# Mutational Analysis of a Two-Helix Minibinder on the Open Face of a Perca Lipocalin

## The target surface and the starting design

The surface covered by the binder is one face of a β-rich domain, the lipocalin/cytosolic fatty-acid binding domain-containing protein from Perca. Its centre is a greasy patch of aliphatic and aromatic side chains on neighbouring strands, and its rim carries lysines, a glutamate, an asparagine and exposed backbone. Lipocalins are typically small barrels that carry hydrophobic molecules.

Target sequence: MSDSEKTAAHVETASTDTGAVMPVDDDTTGNGTWRQCYITVINYSSLSTLDNPCQYTDSGRCTETPPQHIGALSFGSALFTKTPFTAQGSVGVMTYDLQHSTYKIAVMFQVPYDYNLYSNVYAVGIFDKSQECNYDLYYKMYYDPLTTFVRGEAKGPSLTYKRDHVTIVATMADFSEAVINVGVKDN

Starting minibinder sequence: PPPHAARRRRYDDDDDDDDDDKLEEELEKLLRKAANNGGDDDDFIEFFEMIAELISELYYRRRRQ

Computed backbone of the complex, before any changes:
Amino acid sequence: MSDSEKTAAHVETASTDTGAVMPVDDDTTGNGTWRQCYITVINYSSLSTLDNPCQYTDSGRCTETPPQHIGALSFGSALFTKTPFTAQGSVGVMTYDLQHSTYKIAVMFQVPYDYNLYSNVYAVGIFDKSQECNYDLYYKMYYDPLTTFVRGEAKGPSLTYKRDHVTIVATMADFSEAVINVGVKDN
Amino acid sequence: PPPHAARRRRYDDDDDDDDDDKLEEELEKLLRKAANNGGDDDDFIEFFEMIAELISELYYRRRRQ
């Protein structure tokens, strides 16, 4: 106990649960319990732009928002992190509209806090623009049978999905500070 | 034959911001090259994998600094 200040989640909590000790996890410096997902979207279209980003976080938060526009032959990034000082992962979904199209793309991500129970999982898909970027989209991409998306584990092969003339591909690093790279080709 | 191939030298201690700038420039060049060449889906997927590795390398290099 010592004379450390009374931080609410003081080490005592972590120490006194001896049999199932959670690692000290509320740290923004990357001490092994940090969780984040850095997502880069690469627009391979030579003529159209990705627009109107939206994100939903089921756990954690968006700390670097996606750019409003990703022009032709360009890329943009967003960062999602666990909420500091919690036993949470980085989990959610992000969407972009395809300009001059009835479609949007969606990227679902999970970097869990508890790797004993869960693993890094992601999904990519091509949805009608009417699909909202919300809990229902996250739930669908994580739990439901595959429809207009594909799902996989980070340790598995890359993901590829095609709908009409749009192709989306993605990879995910199997690491607690994960990176997802997404490629979008519209033709 | 020296096995120095083996110890790889002293470790890499030339981490430098110039290398990050070169990686970004290479990424932009590769994107322009892909657009000019067009290609079928197999070419696109292969090209994506090269770009994704470079983006991941750039990101993790920045965090090591």
């Amino acid at each position: 106990m010592s004379d450390s200040e009374k931080t609410a989640a003081h080490v005592e909590t972590a120490s006194t649960d001896t049999g199932a000790v959670m690692p000290v996890d509320d740290d923004t410096t990357g001490n092994g319990t940090w969780r984040q997902c850095y997502i880069t979207v690469i627009n391979y279209s030579s003529l159209s732009t990705l627009d109107n980003p939206c994100q939903y976080t089921d756990s954690g938060r968006c700390t670097e928002t996606p750019p409003q526009h990703i022009g032709a032959l360009s890329f943009g990034s967003a960062l999602f992190t666990k909420t500091p000082f919690t036993a949470q992962g980085s989990v959610g979904v992000m969407t972009y509209d395809l300009q001059h199209s009835t479609y949007k793309i969606a990227v679902m991500f999970q970097v869990p806090y508890d790797y004993n129970l869960y693993s890094n999982v992601y999904a990519v898909g091509i949805f009608d623009k009417s699909q909202e970027c919300n809990y229902d989209l996250y739930y669908k991409m994580y739990y439901d049978p595959l429809t207009t998306f594909v799902r996989g584990e980070a340790k598995g092969p890359s993901l590829t999905y095609k709908r009409d003339h749009v192709t989306i591909v993605a990879t995910m690093a199997d690491f607690s500070e994960a990176v997802i790279n997404v490629g979008v080709k519209d033709n | 034959p020296p096995p120095h191939a083996a110890r790889r030298r002293r470790y890499d201690d030339d981490d430098d911001d110039d290398d990050d700038d070169k990686l970004e420039e290479e990424l932009e060049k590769l994107l322009r090259k892909a657009a000019n060449n067009g290609g079928d889906d197999d070419d696109f997927i292969e090209f994506f994998e090269m770009i994704a590795e470079l983006i991941s390398e750039l990101y993790y290099r920045r965090r090591r600094q």

Every structure and every outcome below was computed, with binding judged from modelled complexes rather than measured at the bench.

In the starting model, helix 1 of the binder laid Leu27, Leu31, Ala34 and Ala35 over the target's Ile42, Tyr44, Leu73, Ser74 and Phe75. Helix 2 carried most of the remaining interface. Its Phe44 and Phe48 covered target residues from Tyr44 through Val169 to Gly183, while Ile55, Tyr59 and Tyr60 reached Thr40, Tyr38 and Val179. Charge pairs flanked this core: binder Asp41 with target Lys162 and Lys185, and binder Arg63 with target Glu177. Each mutant was compared with the parent sequence, meaning the best design up to that point.

## I55M + Y60F

Both mutations lay on helix 2. Ile55 had packed against target Thr40, Ile42 and Asn181. Tyr60 had packed against target Phe175 and Val179, and its side chain hydrogen-bonded to the backbone of Glu177. Binding to the target was what was examined for the I55M + Y60F variant, and the predicted result was parity with the parent sequence, which was retained. Met55 exchanged Asn181 for Phe75, whereas Phe60 kept only Val179. Phenylalanine has no hydroxyl, which accounts for the lost hydrogen bond; the new Phe75 contact may have offset it.

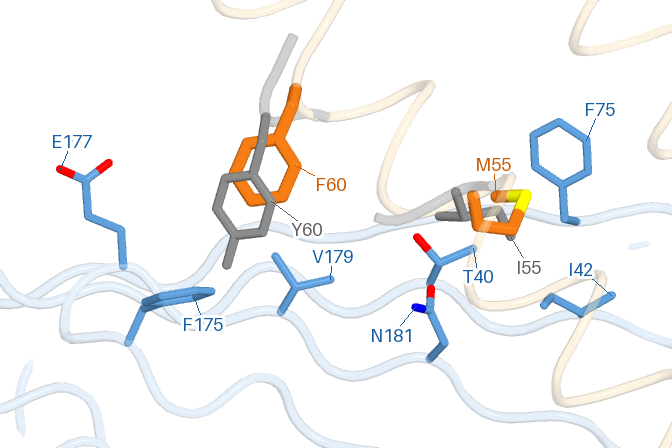
Close-up of I55M and Y60F near target Thr40, Ile42, Phe75, Phe175, Glu177, Val179 and Asn181, with the old side chains gray, the new ones orange and the target's residues blue. Dashes in these pictures mark polar contacts in a single prediction; only those that persist from model to model count as bonds in the text.

## D40V + F47L

Asp40, in the loop before helix 2, had only grazed target Lys185, and Phe47 on helix 2 had packed against target Tyr44. For D40V + F47L, predicted binding to the target was steady, and the parent sequence stood. Val40 now packed against target Thr167 and Lys185, while Leu47 made no lasting contact. The binder's Asp41 also lost its salt bridge to target Lys162. New apolar contact probably balanced these losses, though the pair cannot be separated.

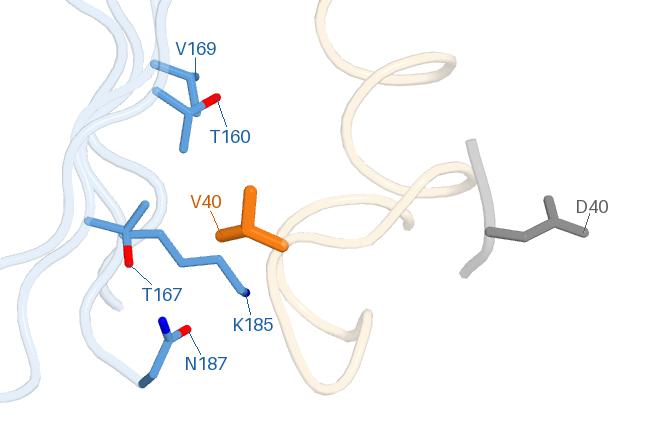
Close-up of D40V, with the old binder laid onto the new pose, near target Thr160, Thr167, Val169, Lys185 and Asn187.

## L31I + I55M

Leu31, in the middle of helix 1, had packed against target Ile42, Tyr44 and Ser74; Ile55 had the contacts described earlier. With L31I + I55M, the binder was predicted to bind the target more tightly, and the double mutant became the parent sequence. Ile31 gave up Ser74 for target Leu73 and Phe75, and Met55 added Phe75 while keeping Thr40, Ile42 and Asn181. A likely reason is fuller burial of apolar surface around Phe75, to which both residues now contributed.

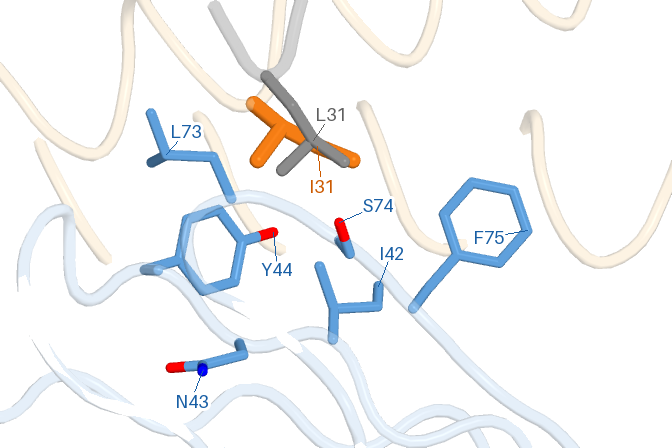
Close-up of L31I near target Ile42, Asn43, Tyr44, Leu73, Ser74 and Phe75.

## M55K + Y59F

Met55 now packed against target Thr40, Ile42, Phe75 and Asn181. Tyr59, one turn further along helix 2, packed against target Tyr38 and Val179 and hydrogen-bonded to Gln36. M55K + Y59F on the target: a probable impairment, and by prediction a large one, so the parent sequence was kept. Lys55 retained only Thr40 and Phe75, and Phe59 lost the bond to Gln36. Placing a charge against a greasy patch is a plausible cause, but the missing hydroxyl may have contributed.

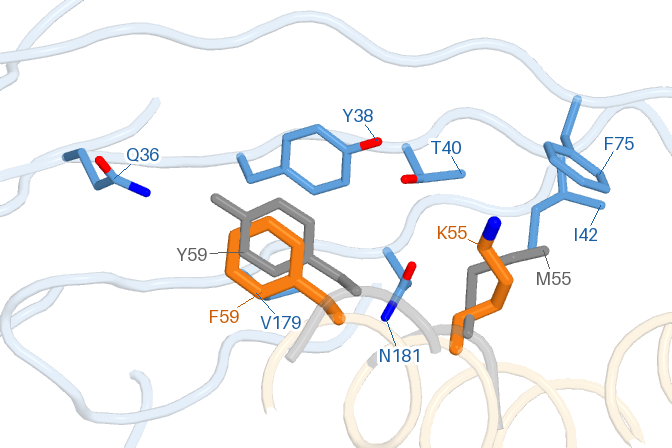
Close-up of M55K and Y59F near target Gln36, Tyr38, Thr40, Ile42, Phe75, Val179 and Asn181.

## I31V + F48Y

Ile31 packed against target Ile42, Tyr44, Leu73 and Phe75. Phe48, central on helix 2, covered target Tyr44, Val169, Ala170, Asn181, Val182 and Gly183. On the matter of I31V + F48Y, predicted binding plainly suffered, and the parent sequence did not change. The shorter Val31 no longer reached Phe75. Tyr48 lost Val182 but gained Thr171, along with side-chain hydrogen bonds to the backbone of Thr171 and Asn181. Those bonds evidently did not compensate in the model, perhaps because apolar contact was lost at both positions.

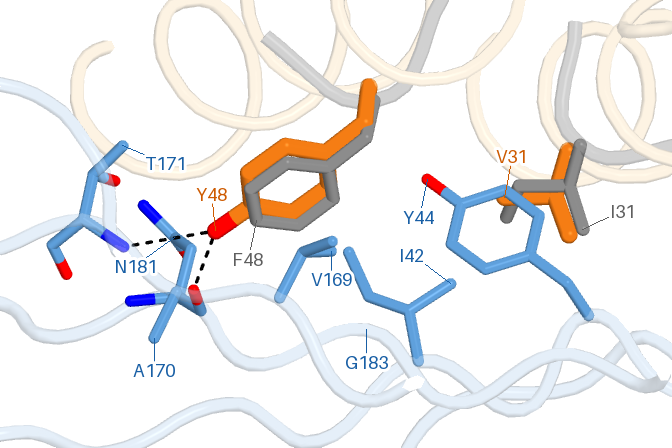
Close-up of F48Y and I31V near target Ile42, Tyr44, Val169, Ala170, Thr171, Asn181 and Gly183.

## I45M + F48L

Ile45, near the start of helix 2, packed against target Thr160, and Phe48 held the broad contact just described. Binding to the target was examined for the I45M + F48L variant, and the predicted result was a large loss relative to the parent sequence, which was retained. Met45 moved to target Val169, while Leu48 kept only Tyr44 and Val169. The smaller, non-aromatic leucine probably left much of the surface uncovered. Hydrogen bonds from binder Glu49 to target Ser158 and from the Ala52 backbone to target Asn181 also disappeared.

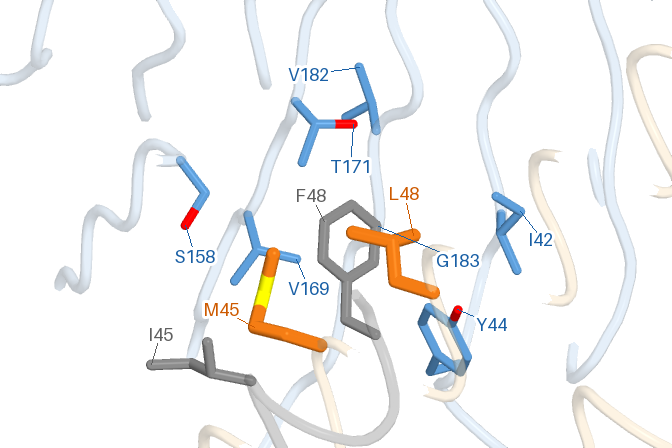
Close-up of F48L and I45M near target Ile42, Tyr44, Ser158, Val169, Thr171, Val182 and Gly183.

## A34I + F48Y

Ala34 on helix 1 packed against target Tyr44, opposite the region covered by Phe48. For A34I + F48Y, predicted binding to the target was far lower, and the parent sequence stayed in place. Ile34 still touched Tyr44. Tyr48 lost Tyr44 and Val182, yet hydrogen-bonded to Thr171 and to the backbone of Thr171 and Asn181. The contact list does not explain so large a drop; the bulk added at position 34 may have crowded the helix against the target.

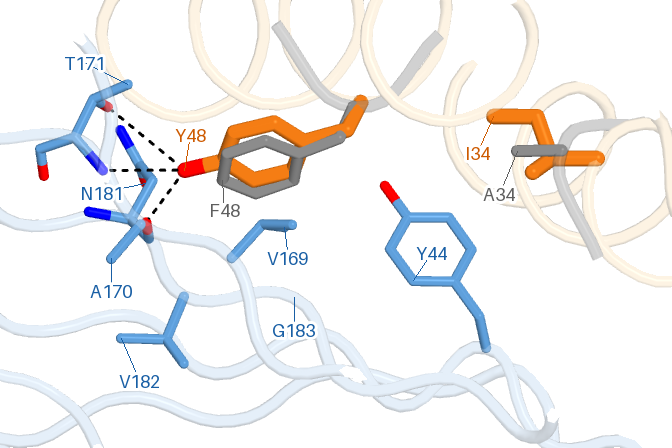
Close-up of F48Y and A34I near target Tyr44, Val169, Ala170, Thr171, Asn181, Val182 and Gly183.

## G38S + D41E

Gly38, in the loop between the helices, made a backbone hydrogen bond to target Lys185, and Asp41 formed a salt bridge with target Lys162. With G38S + D41E, the binder was predicted to bind the target just as tightly, and the parent sequence was not replaced. Ser38 made no lasting contact, whereas Glu41 preserved the salt bridge. Keeping the negative charge opposite Lys162 probably mattered more than the length of the side chain carrying it.

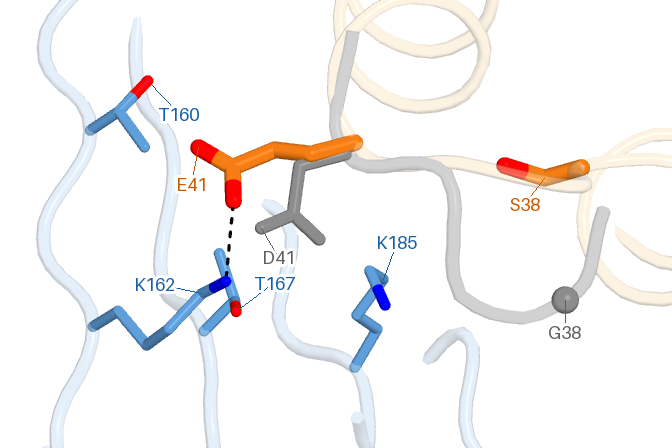
Close-up of D41E and G38S near target Thr160, Lys162, Thr167 and Lys185.

## I31L + A52K

Ile31 had its four apolar partners, and Ala52 on helix 2 packed against target Asn181 while its backbone hydrogen-bonded to the same residue. I31L + A52K on the target: a probable impairment, predicted to be large, with no change to the parent sequence. Leu31 exchanged Phe75 for Ser74. Lys52 still packed against Asn181 but lost the backbone bond, and the hydrogen bond from binder Ser56 to Asn181 went too. The long, charged lysine probably disturbed this close contact, though the leucine may share the blame.

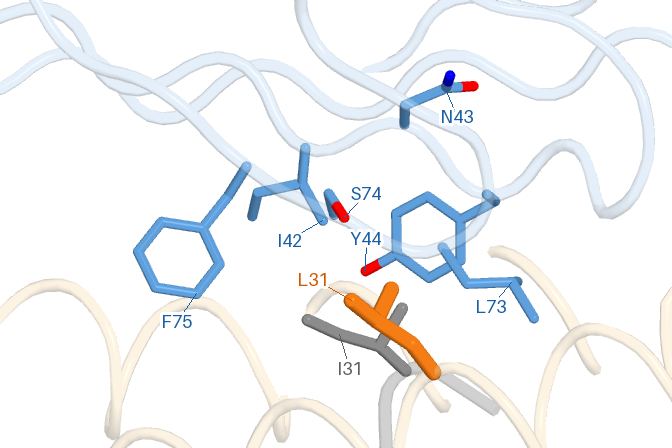
Close-up of I31L near target Ile42, Asn43, Tyr44, Leu73, Ser74 and Phe75.

## F44L + Y60R

Phe44, near the start of helix 2, packed against target Tyr44, Thr167, Val169 and Lys185. Tyr60, towards the far end, touched Phe175 and Val179 and hydrogen-bonded to the backbone of Glu177. On the matter of F44L + Y60R, predicted binding suffered badly, and the parent sequence remained. Leu44 lost Val169, and Arg60 made no lasting contact at all. Losing two aromatic rings from the interface is a reasonable explanation, although the share due to each is unknown.

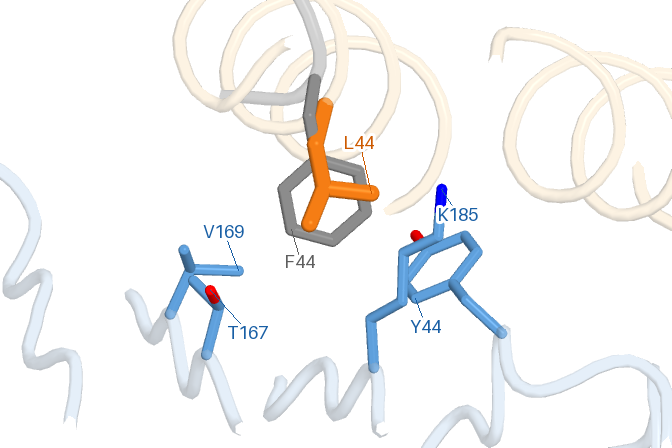
Close-up of F44L near target Tyr44, Thr167, Val169 and Lys185.

## I31F + M55H

These mutations altered two neighbours at the target's Phe75: Ile31, also in contact with Ile42, Tyr44 and Leu73, and Met55, also in contact with Thr40, Ile42 and Asn181. Binding to the target was the question for the I31F + M55H variant, and the predicted result was a large loss relative to the parent sequence, which was carried on. Phe31 took Ser74 in place of Phe75. His55 touched Tyr38 and Thr40 and hydrogen-bonded to Asn181, but left Ile42 and Phe75. Both replacements thus abandoned Phe75, and the more polar histidine probably suits that greasy spot poorly.

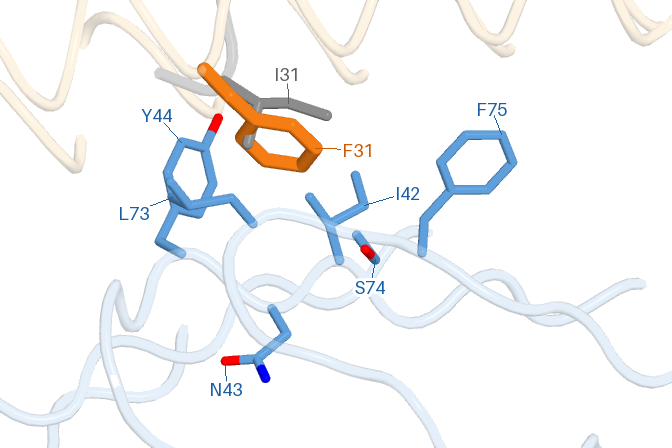
Close-up of I31F near target Ile42, Asn43, Tyr44, Leu73, Ser74 and Phe75.

## F44M + S56Y

Phe44 had the four contacts listed above, and Ser56 on helix 2 hydrogen-bonded to target Asn181. For F44M + S56Y, predicted binding to the target was much lower, and the parent sequence held. Met44 kept all four partners, so its contacts alone do not explain the result. Tyr56 packed against target Ala173 and Val179 instead of bonding to Asn181, and the neighbouring Tyr60 lost Phe175 and its bond to the Glu177 backbone. The bulky tyrosine may have displaced that neighbour.

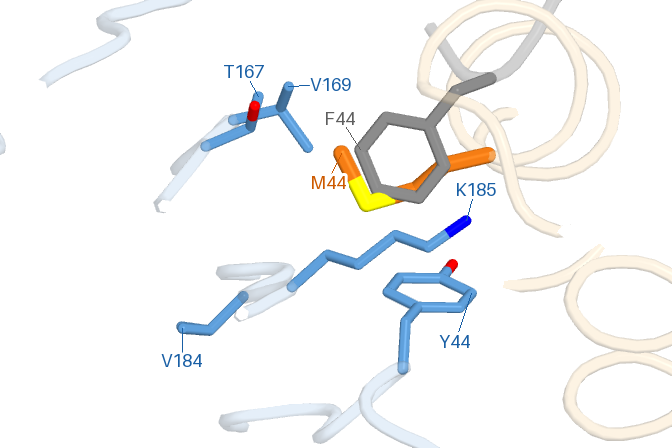
Close-up of F44M near target Tyr44, Thr167, Val169, Val184 and Lys185.

## F48W + E49Q

Phe48 filled the centre of the helix 2 contact, and the adjacent Glu49 hydrogen-bonded to target Ser158. With F48W + E49Q, the binder was predicted to bind the target less tightly, by a plain margin, and the parent sequence was unaltered. Trp48 gained Thr171 but lost Asn181 and Val182, and Gln49 merely brushed Ser158. The larger ring system probably fitted less well here, with the weakened Ser158 contact as a possible second cause.

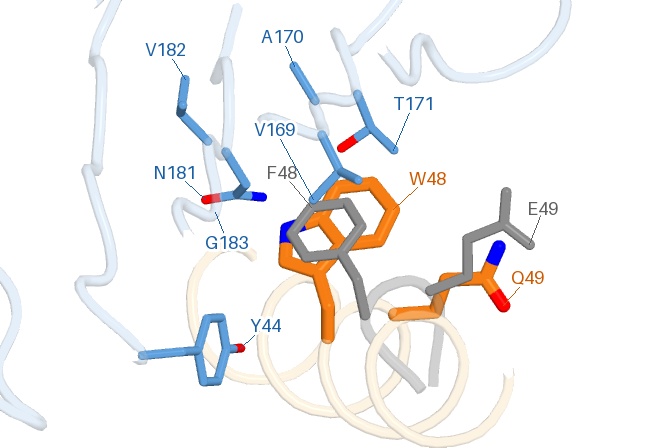
Close-up of F48W and E49Q near target Tyr44, Val169, Ala170, Thr171, Asn181, Val182 and Gly183.

## I31A + A34V

Both mutations fell on helix 1, where Ile31 met the apolar patch and Ala34 met target Tyr44. I31A + A34V on the target: a probable impairment, predicted to be plain rather than large, and the parent sequence was kept. Ala31 made no lasting contact, and Val34 lost Tyr44, only skimming Lys185. Alanine is probably too small to fill the space left by isoleucine.

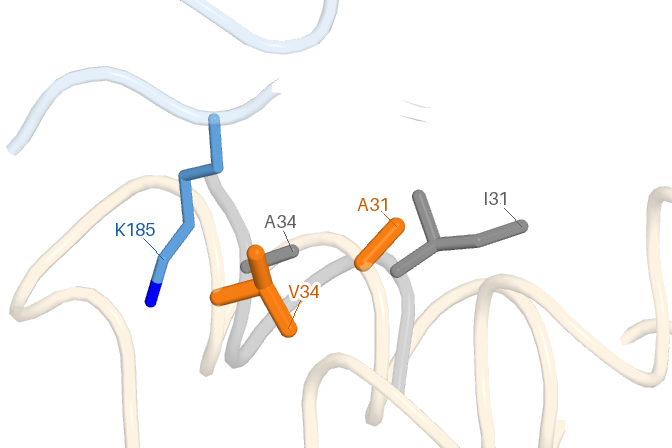
Close-up of I31A and A34V, with the old binder laid onto the new pose, near target Lys185.

## I31Y + F48I

This mutant changed the central residue of each helix: Ile31 over target Ile42, Tyr44, Leu73 and Phe75, and Phe48 over the surface from Tyr44 to Gly183. On the matter of I31Y + F48I, predicted binding suffered heavily, and the parent sequence continued. The model did not place either new side chain reliably, so no contacts can be read and no cause assigned.

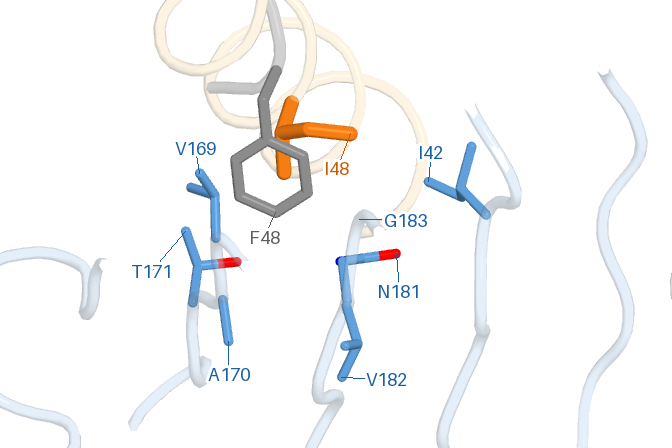
Close-up of F48I near target Ile42, Val169, Ala170, Thr171, Asn181, Val182 and Gly183.

## E28L + F48H

Glu28 on helix 1 had made no lasting contact, while Phe48 packed against target Tyr44, Val169, Ala170, Asn181, Val182 and Gly183. Binding to the target was examined for the E28L + F48H variant, and the predicted result was a gain over the parent sequence, whose place it took. Leu28 now packed against target Phe75, as did the binder's Glu24. His48 kept Val169, Asn181 and Val182, and its side chain hydrogen-bonded to Tyr44 and to the backbone of Asn181. Extra apolar cover and a polar ring that still packed are both plausible sources of the gain.

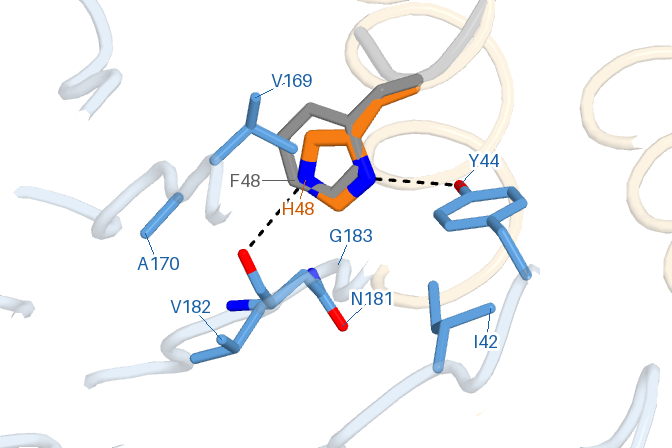
Close-up of F48H near target Ile42, Tyr44, Val169, Ala170, Asn181, Val182 and Gly183.

## S56T + R61K

Ser56 hydrogen-bonded to target Asn181, and Arg61, also on helix 2, had no lasting contact. For S56T + R61K, predicted binding to the target was steady, and the parent sequence stayed as it was. Thr56 kept the hydrogen bond and added target Val179, but binder Met55 lost Asn181. Lys61 still touched nothing. Threonine preserves the hydroxyl, which fits the small effect.

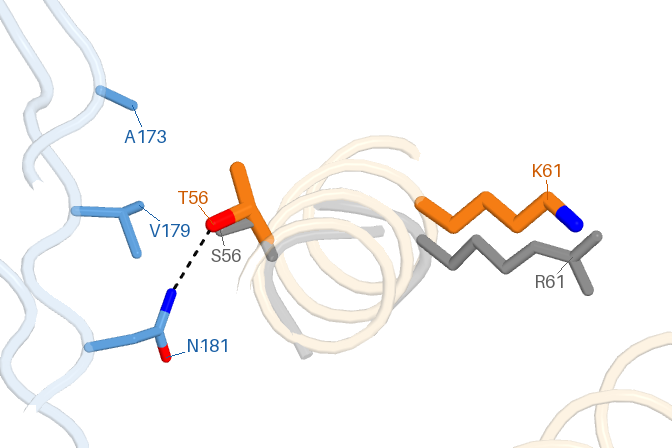
Close-up of S56T and R61K near target Ala173, Val179 and Asn181.

## I31N + R32Y

Ile31 retained its apolar partners, and the adjacent Arg32 packed against target Leu73. With I31N + R32Y, the binder was predicted to bind the target far less tightly, and the parent sequence was retained. Asn31 scarcely met Leu73, and Tyr32 made no lasting contact. Binder Glu24 and Leu28 both lost Phe75. A polar side chain in place of isoleucine probably weakened the hold of helix 1 on the greasy patch.

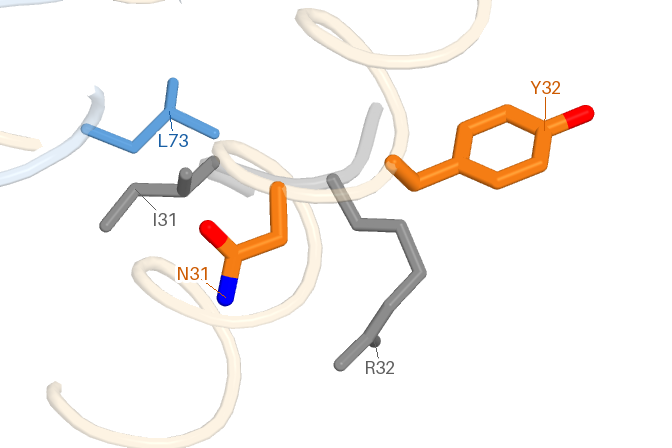
Close-up of I31N and R32Y, with the old binder laid onto the new pose, near target Leu73.

## The resulting sequence

The best design overall was the E28L + F48H mutant, which also carried L31I and I55M. Its predicted binding was far better than that of the starting design, and its interface was modelled with confidence.

Final minibinder sequence: PPPHAARRRRYDDDDDDDDDDKLEEELLKLIRKAANNGGDDDDFIEFHEMIAELMSELYYRRRRQ

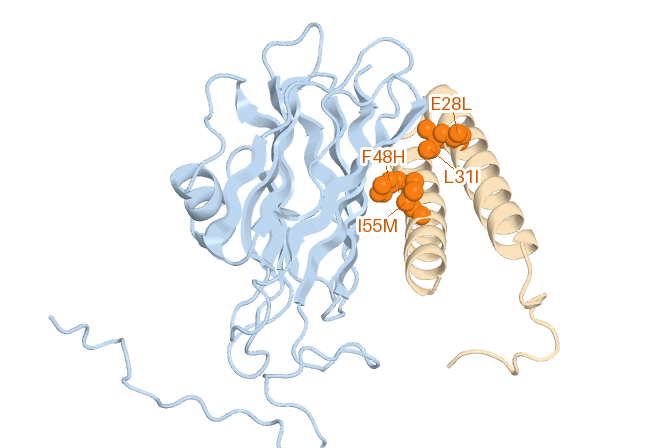
The whole final complex, with the target pale blue, the binder pale orange and the side chains that differ from the start shown as orange spheres.

## What this target wants from a binder

All mutations were tested in pairs, so these lessons are what the predictions favor, not proven effects of single residues.

The target's Phe75, with Ile42, Tyr44 and Leu73, favors apolar side chains from both helices. At binder position 31, isoleucine was the preferred choice; valine, leucine, alanine, phenylalanine, tyrosine and asparagine all appeared in weaker mutants. At position 55, methionine suited the patch, whereas lysine and histidine appeared in much weaker ones. Leucine at position 28 extended the same cover.

Position 48 needs a ring that both packs and fits its polar surroundings. Histidine was favored over phenylalanine, while tyrosine, tryptophan, leucine and isoleucine accompanied losses. Hydrogen bonding alone is not enough, since tyrosine made such bonds too. Phenylalanine at position 44 is best kept, as both leucine and methionine accompanied large losses.

Near the target's Asn181, small residues are favored: alanine at position 52, and serine or threonine at position 56. Alanine at position 34 also looks preferable to valine or isoleucine. At the rim, an acid at position 41 can pair with the target's Lys162, and Glu49 is worth keeping near Ser158. Tyr59 is a sensible choice beside Gln36, and an aromatic residue at position 60 looks safer than arginine. What to avoid, above all, is charge or a small polar side chain against the greasy centre, and added bulk where the helices lie close to the target.